Researcher: The target is the toxin co-regulated pilus biosynthesis protein Q C-terminal domain-containing protein from Pandoraea.

Target sequence: MTGDTPAHSLSSAEVATSKWEVLQGASLQDGLKRWADAMGYELVWDAPYDFPIRASLVFDGDFVAAVTKLFDAYRDAGRPLQVDIYKEQRLVRVFPQDDVAYE

Starting nanobody, numbered sequentially: EVQLVESGGGLVQAGGSLRLSCAASGSTSRIFAMGWYRQAPGKQRVVVASIFSDGGTRYSNSVKGRFTISRDNAKNTVYLQMNSLKPEDTAVYYCWLILRRGANYWGQGTQVTVSS

The predicted pose of the binder on its target:
């Protein structure tokens, strides 16, 4: 904490539990974009598909935890997505999970 | 293993220009992004500029219009052209690289000093 501190003057953040909301009718990309913008991250949506938010949801925890829970909730929605968060570079990348294992 | 070697730093008067280079060597196939951040004395690190595998670029507001990031794909080298330099740009500039597998690498940094 909080590698996020300068972006939002997290007092500290660092530490308080936050609530992260997505709303029915938005897309997964739209929901994540809103969270990334609030935290000063650049979102790179590196997948040729997206999913609609099927029901409004609220997640607890810090940004990383919320993003992880959101994408876990959509694990079975279709072709799986991978999300990577790079705190030092202030990037969030979303891409098809089947692109992960380059050997 | 990827190694990053920065060069091009130095002392320059305000209003001047410098060009930083960062050459990546080693296991560099499948790069997702390269870029720069800087750290001024007593301050936190801030992102300066990024370039992605599709050629897209991003800049912080403090350098937009003055700095240009570019990449030579054949040499796996990223450049930062810094124009209209200000004393506030004085910092150690660090190159970074992210592979498509997600691994992160950072260089040792190069000092840029802008005198008034």
């Amino acid at each position: 904490m909080t590698g996020d501190t300068p972006a939002h003057s997290l007092s500290s953040a660092e530490v308080a539990t936050s609530k992260w909301e997505v709303l029915q009718g938005a897309s997964l990309q739209d929901g994540l974009k809103r969270w990334a913008d609030a935290m000063g991250y650049e979102l790179v949506w590196d997948a040729p598909y997206d999913f609609p938010i099927r029901a409004s949801l609220v997640f607890d925890g810090d940004f990383v935890a919320a993003v992880t829970k959101l994408f876990d909730a959509y694990r079975d929605a279709g072709r799986p997505l991978q999300v990577d968060i790079y705190k030092e570079q202030r990037l969030v990348r979303v891409f098809p999970q089947d692109d992960v294992a380059y050997e | 293993e990827v190694q990053l070697v920065e060069s091009g730093g130095g002392l320059v008067q305000a209003g001047g220009s410098l060009r930083l280079s960062c050459a990546a060597s080693g296991s560099t196939s499948r790069i997702f992004a390269m870029g720069w951040y800087r750290q001024a004395p007593g301050k936190q690190r801030v992102v300066v500029a990024s370039i992605f595998s599709d050629g897209g670029t991003r800049y912080s507001n403090s350098v937009k219009g003055r700095f240009t990031i570019s990449r030579d794909n054949a040499k796996n080298t990223v450049y930062l052209q810094m124009n209209s330099l200000k004393p506030e740009d004085t910092a150690v500039y660090y190159c970074w690289l992210i592979l498509r597998r997600g691994a992160n690498y950072w260089g040792q940094g190069t000092q840029v000093t802008v005198s008034s």

Modeller: All structures and effects on binding here come from computation, not measurement.

Researcher: What does F52I/I98V/R100L/G102Y do to the nanobody? F52 in CDR2 rests on the target's V44 and L91. In CDR3, I98 meets target Y86 and Q89, R100 pairs with D46, and G102 grazes D84 and Y86.

Modeller: It is predicted to bind far worse, with no reliable pose. Losing an aromatic ring and a salt bridge together may be responsible.

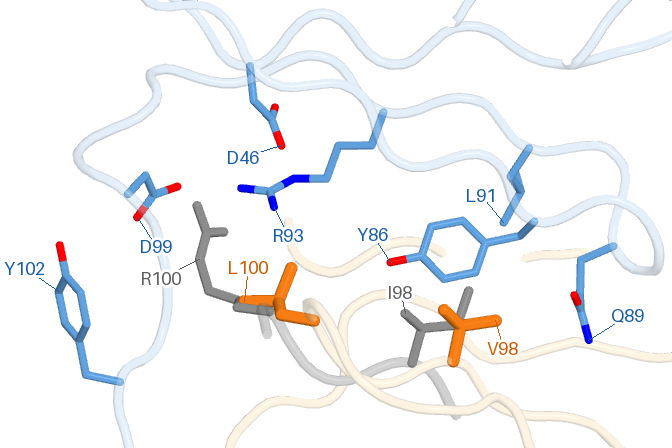
R100L and I98V near target D46, Y86 and Q89, with old side chains gray, new ones orange and target residues blue. In every panel, a dashed line is a polar contact in that particular model; the text goes by what most predictions agree on, which may be fewer bonds.

Researcher: And R30H/F32Q, in CDR1? R30 brushes the target's Y102, and F32 lies against its V44 and R93.

Modeller: The pair is predicted to diminish binding sharply, leaving the placement uncertain. Polar glutamine probably covers valine poorly. The starting sequence remains the parent.

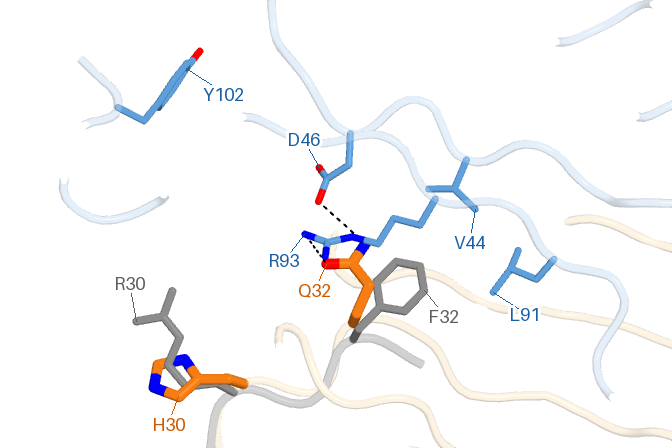
F32Q and R30H near target V44, R93 and Y102.

Researcher: What about D54T/G56R? Neither CDR2 residue touches the target steadily.

Modeller: This is predicted to improve binding and becomes the parent sequence. T54 makes no steady contact, but R56 takes over a salt bridge to target E42 from the binder's R58, which now reaches L91 and the backbone of Q89 and R90. The added positive charge likely suits this acidic spot.

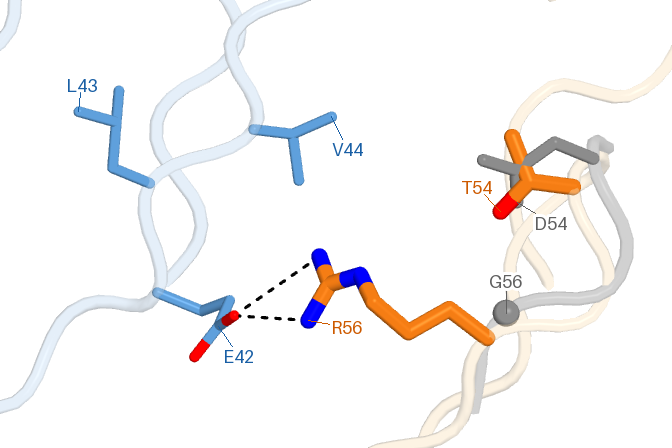
G56R and D54T near target E42 and V44.

Researcher: How does A103S/N104S fare in CDR3? A103 has no steady partner; N104 leans on target Y86 and hydrogen-bonds to Q89.

Modeller: It is predicted to bind more weakly and is dropped. S104 keeps the hydrogen bond but leaves Y86, while the binder's R58 loses its backbone bonds and V47 its contact with Q89. Those losses may add up.

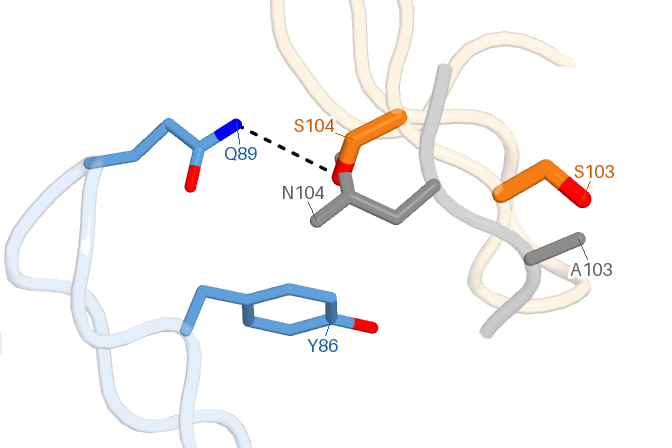
N104S and A103S near target Y86 and Q89.

Researcher: Take I98A/R101G/G102S/N104S. I98 and N104 both contact target Y86 and Q89, R101 skims A101, and the backbone of G102 bonds to Y86.

Modeller: Together they are predicted to boost binding, and all four enter the parent sequence. The pose shifts. A98 still touches Y86, G101's backbone bonds to D84, S102 to the backbone of I85, and S104 to Q89. The binder's F32 also gains Y86, and framework Y37 gains Q89. Less bulk may let CDR3 settle along the target's strand, though no single change can be credited.

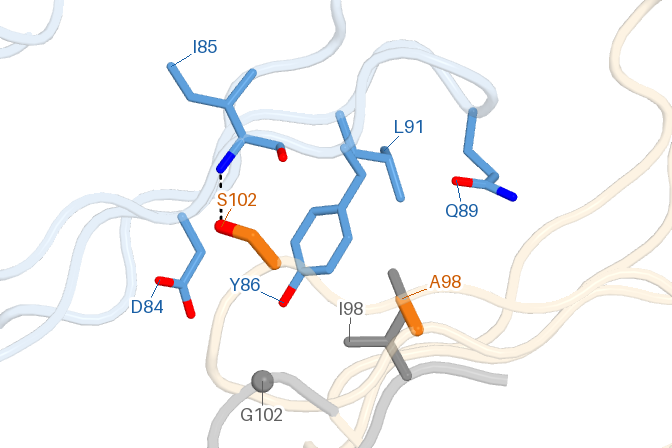
I98A and G102S near target D84, I85 and Y86.

Researcher: What of F32N/S102D? F32 now covers target V44, Y86 and R93, and S102 bonds to I85.

Modeller: The variant is predicted to bind much worse. In a shifted pose, N32 hydrogen-bonds to Y86 and R93 but leaves V44, and D102 hardly reaches I85. The new polar bonds apparently cannot make up for the lost ring and serine bond.

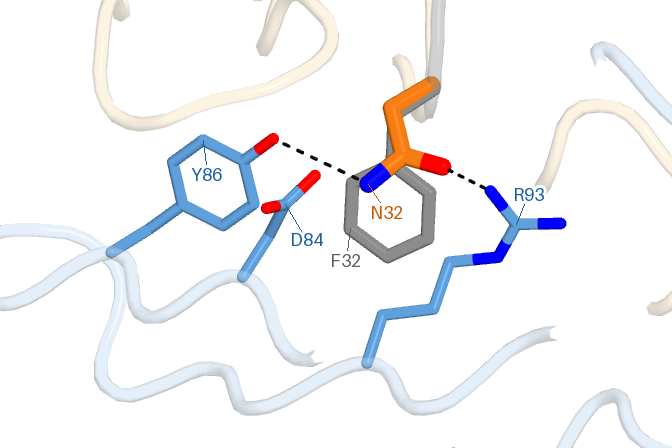
F32N near target Y86 and R93, with the old binder laid onto the new pose.

Researcher: And F52A/W96Q/A98M/S102R? F52 sits on target V44 and L91, CDR3's W96 on Q89 and L91, A98 on Y86, and S102 bonds to I85.

Modeller: These are predicted to impair binding severely, and no dependable pose emerges. Two rings leave L91 while two small residues grow, and either could hurt.

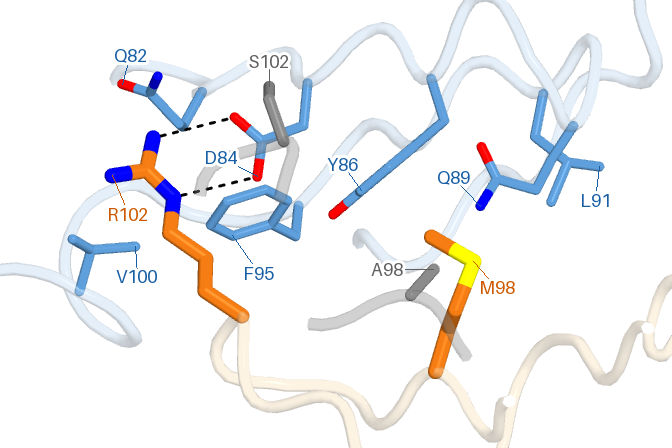
A98M and S102R near target D84, Y86 and L91.

Researcher: T54D/S104N restores two original residues. T54 just reaches target D46, and S104 bonds to Q89.

Modeller: That is predicted to diminish binding. N104 keeps the bond and adds packing on Q89, but D54 sits near the negative D46. Repulsion is a plausible cause, though untested alone.

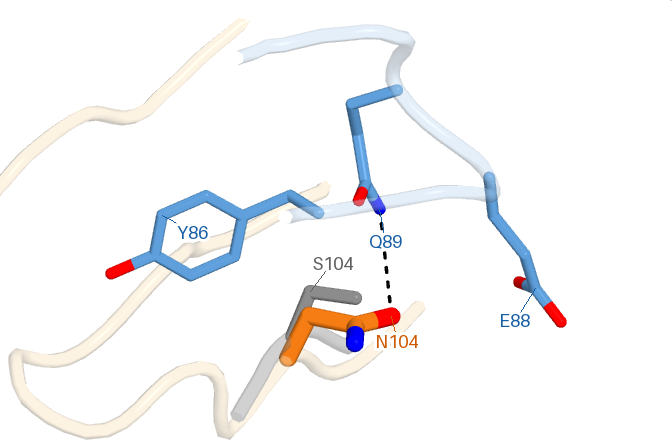
S104N near target Y86, E88 and Q89.

Researcher: What happens with R56G/G101R/S102G/A103G? R56 pairs with target E42, G101 and S102 bond to D84 and I85, and A103 grazes Y86.

Modeller: It is predicted to bind worse. The pose moves, and R101 keeps the backbone bond while adding contact with target F95. The links from positions 56 and 102 disappear, which probably outweighs that gain.

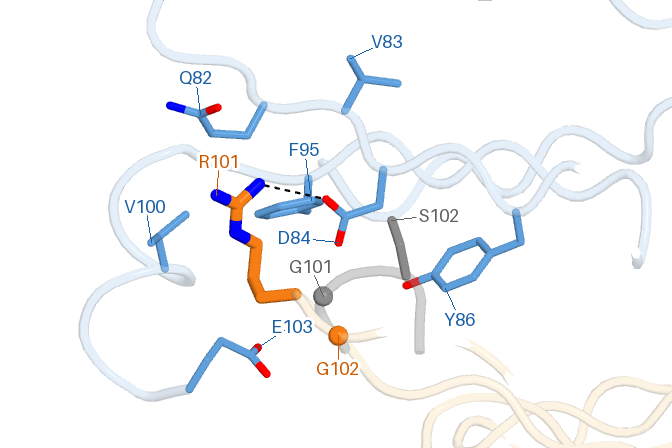
G101R and S102G near target D84, Y86 and F95.

Researcher: How about L99I/S104I? L99's backbone bonds to target Y86, and S104 to Q89.

Modeller: The pair is predicted to impair binding greatly, with no trustworthy pose. Isoleucine lacks serine's hydroxyl, and its branching at 99 might disturb the loop.

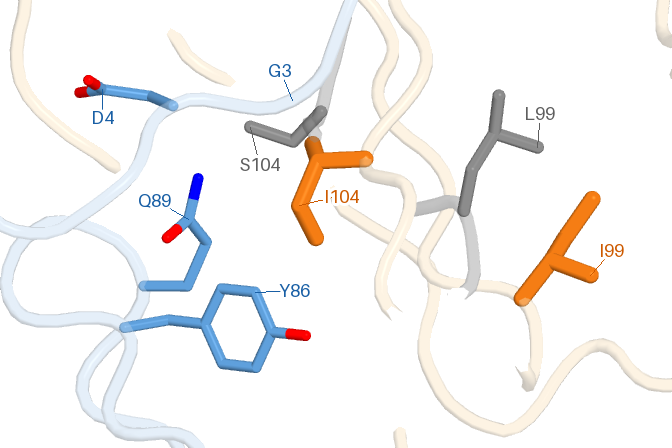
S104I and L99I near target Y86 and Q89.

Researcher: Consider R30T/F52L/A98I/R100M. In this parent, R30 pairs with target E103, F52 covers V44 and L91, A98 touches Y86, and R100 lies on F95.

Modeller: It is predicted to bind far more weakly and cannot be placed with confidence. A salt bridge and a ring go, and isoleucine may no longer fit the shifted interface.

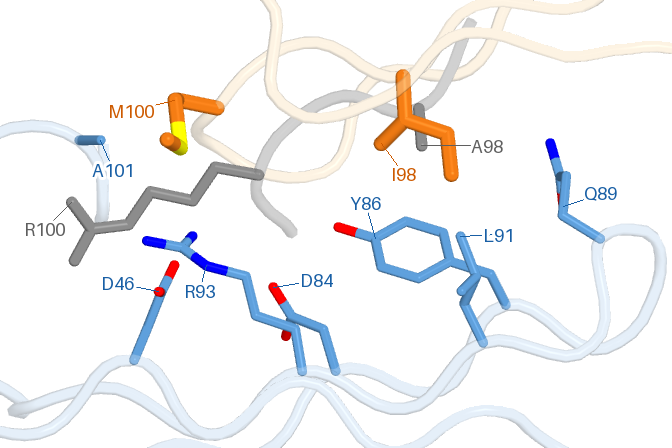
R100M and A98I near target Y86, L91 and R93.

Researcher: And R30S/L99K/G101K/S104E? The old residues bond to target E103, Y86, D84 and Q89, respectively.

Modeller: This is predicted to diminish binding heavily. The pose shifts, with both lysines keeping their backbone bonds. S30 loses E103, and E104 gains contacts but approaches the target's E88. The lost salt bridge and the like charges may both contribute.

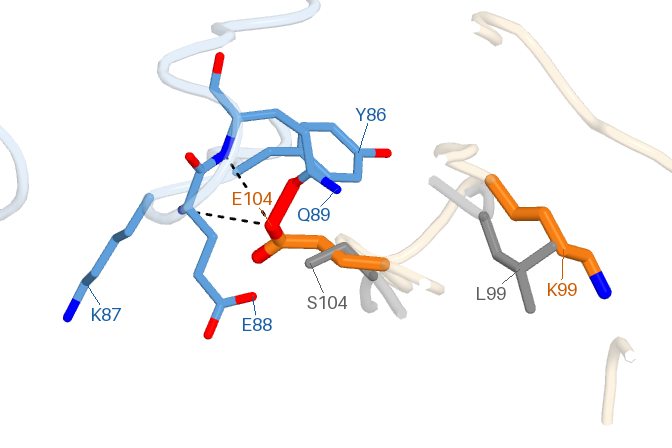
S104E and L99K near target Y86, E88 and Q89.

Researcher: What does R56G/A98I/G101R/S104A give? Those positions currently engage target E42, Y86, D84 and Q89, in that order.

Modeller: The variant is predicted to bind much worse, without a credible pose. It removes a charge and a hydroxyl that both had partners, and may crowd CDR3.

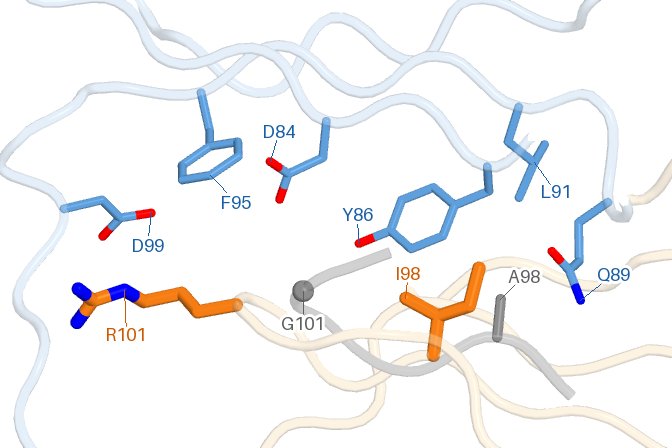
G101R and A98I near target D84, Y86 and F95.

Researcher: Now R30H/R58K/W96H/R100Y. R30 and R58 form salt bridges with target E103 and E42, W96 meets Q89 and L91, and R100 meets F95.

Modeller: These are predicted to impair binding markedly, and the pose is unresolved. Histidine is mostly uncharged and smaller than tryptophan, so it may serve poorly in both places.

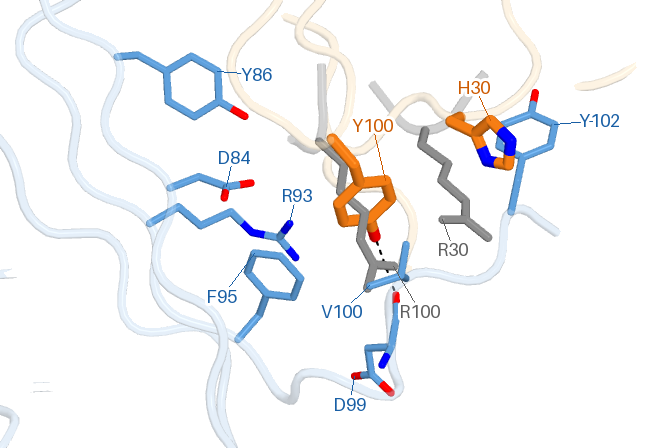
R100Y and R30H near target R93, F95 and Y102.

Researcher: What about F32L/R56G/L99Y/R100F? F32 spans target V44, Y86 and R93, R56 pairs with E42, L99 bonds to Y86, and R100 touches F95.

Modeller: It is predicted to bind far worse. The binder shifts: Y99 keeps its backbone bond, F100 moves to R93, and G56 scarcely touches E42. Both L32 and F52 leave V44, and uncovering that valine may be costly.

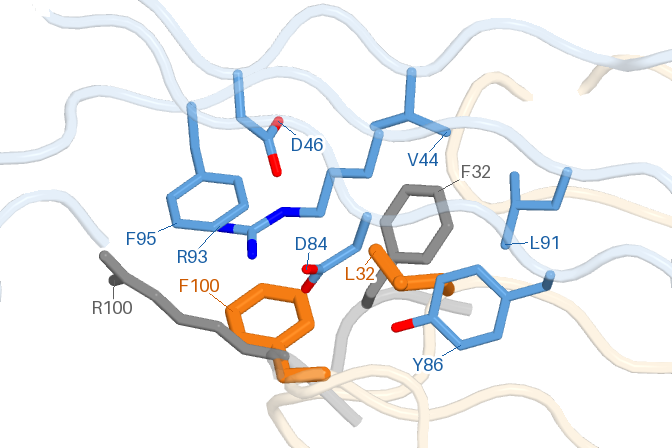
F32L and R100F near target V44, R93 and F95.

Researcher: And F32D/R56K/W96V/L99E? F32 contacts target V44, Y86 and R93, R56 contacts E42, W96 meets Q89 and L91, and L99 bonds to Y86.

Modeller: The set is predicted to diminish binding drastically, with no convincing pose. It strips two rings and brings two acids toward an already acidic surface, a likely mismatch.

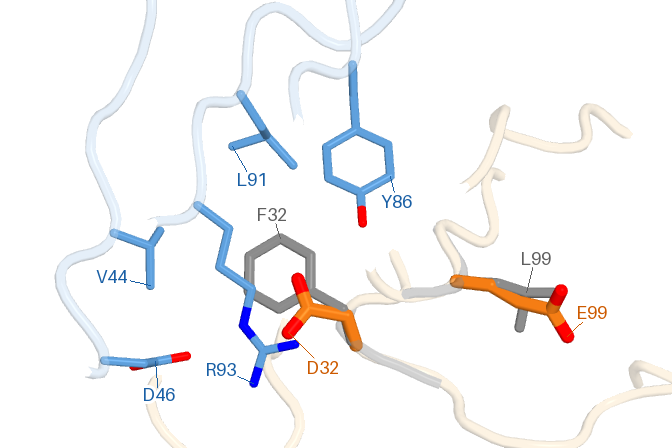
F32D and L99E near target V44, Y86 and R93, with the variant laid onto the earlier design's pose.

Researcher: Which design is best overall, and what does this target want?

Modeller: The parent sequence carrying D54T/G56R/I98A/R101G/G102S/N104S is predicted to bind far more tightly than the start, though confidence in its interface is only moderate.

Final sequence: EVQLVESGGGLVQAGGSLRLSCAASGSTSRIFAMGWYRQAPGKQRVVVASIFSTGRTRYSNSVKGRFTISRDNAKNTVYLQMNSLKPEDTAVYYCWLALRGSASYWGQGTQVTVSS

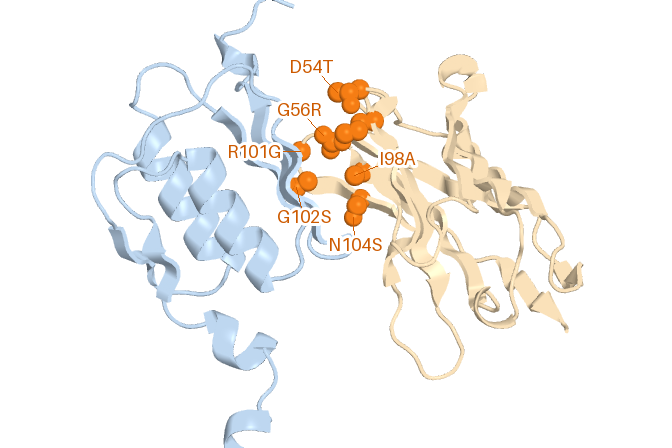
The whole final complex, with the target pale blue, the binder pale orange and changed side chains as orange spheres.

Modeller: The predictions favor aromatic binder residues F32, F52 and W96 over the target's V44, Y86 and L91, with framework Y37 and W106 around its E88 and Q89. They favor arginines at 56 and 58 for target E42, at 30 for E103, and at 100 against F95. CDR3 does best with small A98, G101, S102 and S104, hydrogen-bonding along target D84 to Y86 and to Q89.

They disfavor trading away those rings or arginines, adding bulk to CDR3, and placing acids near the target's D46 or E88. Every variant combines changes, so these preferences are inferred from groups of changes and remain untested individually.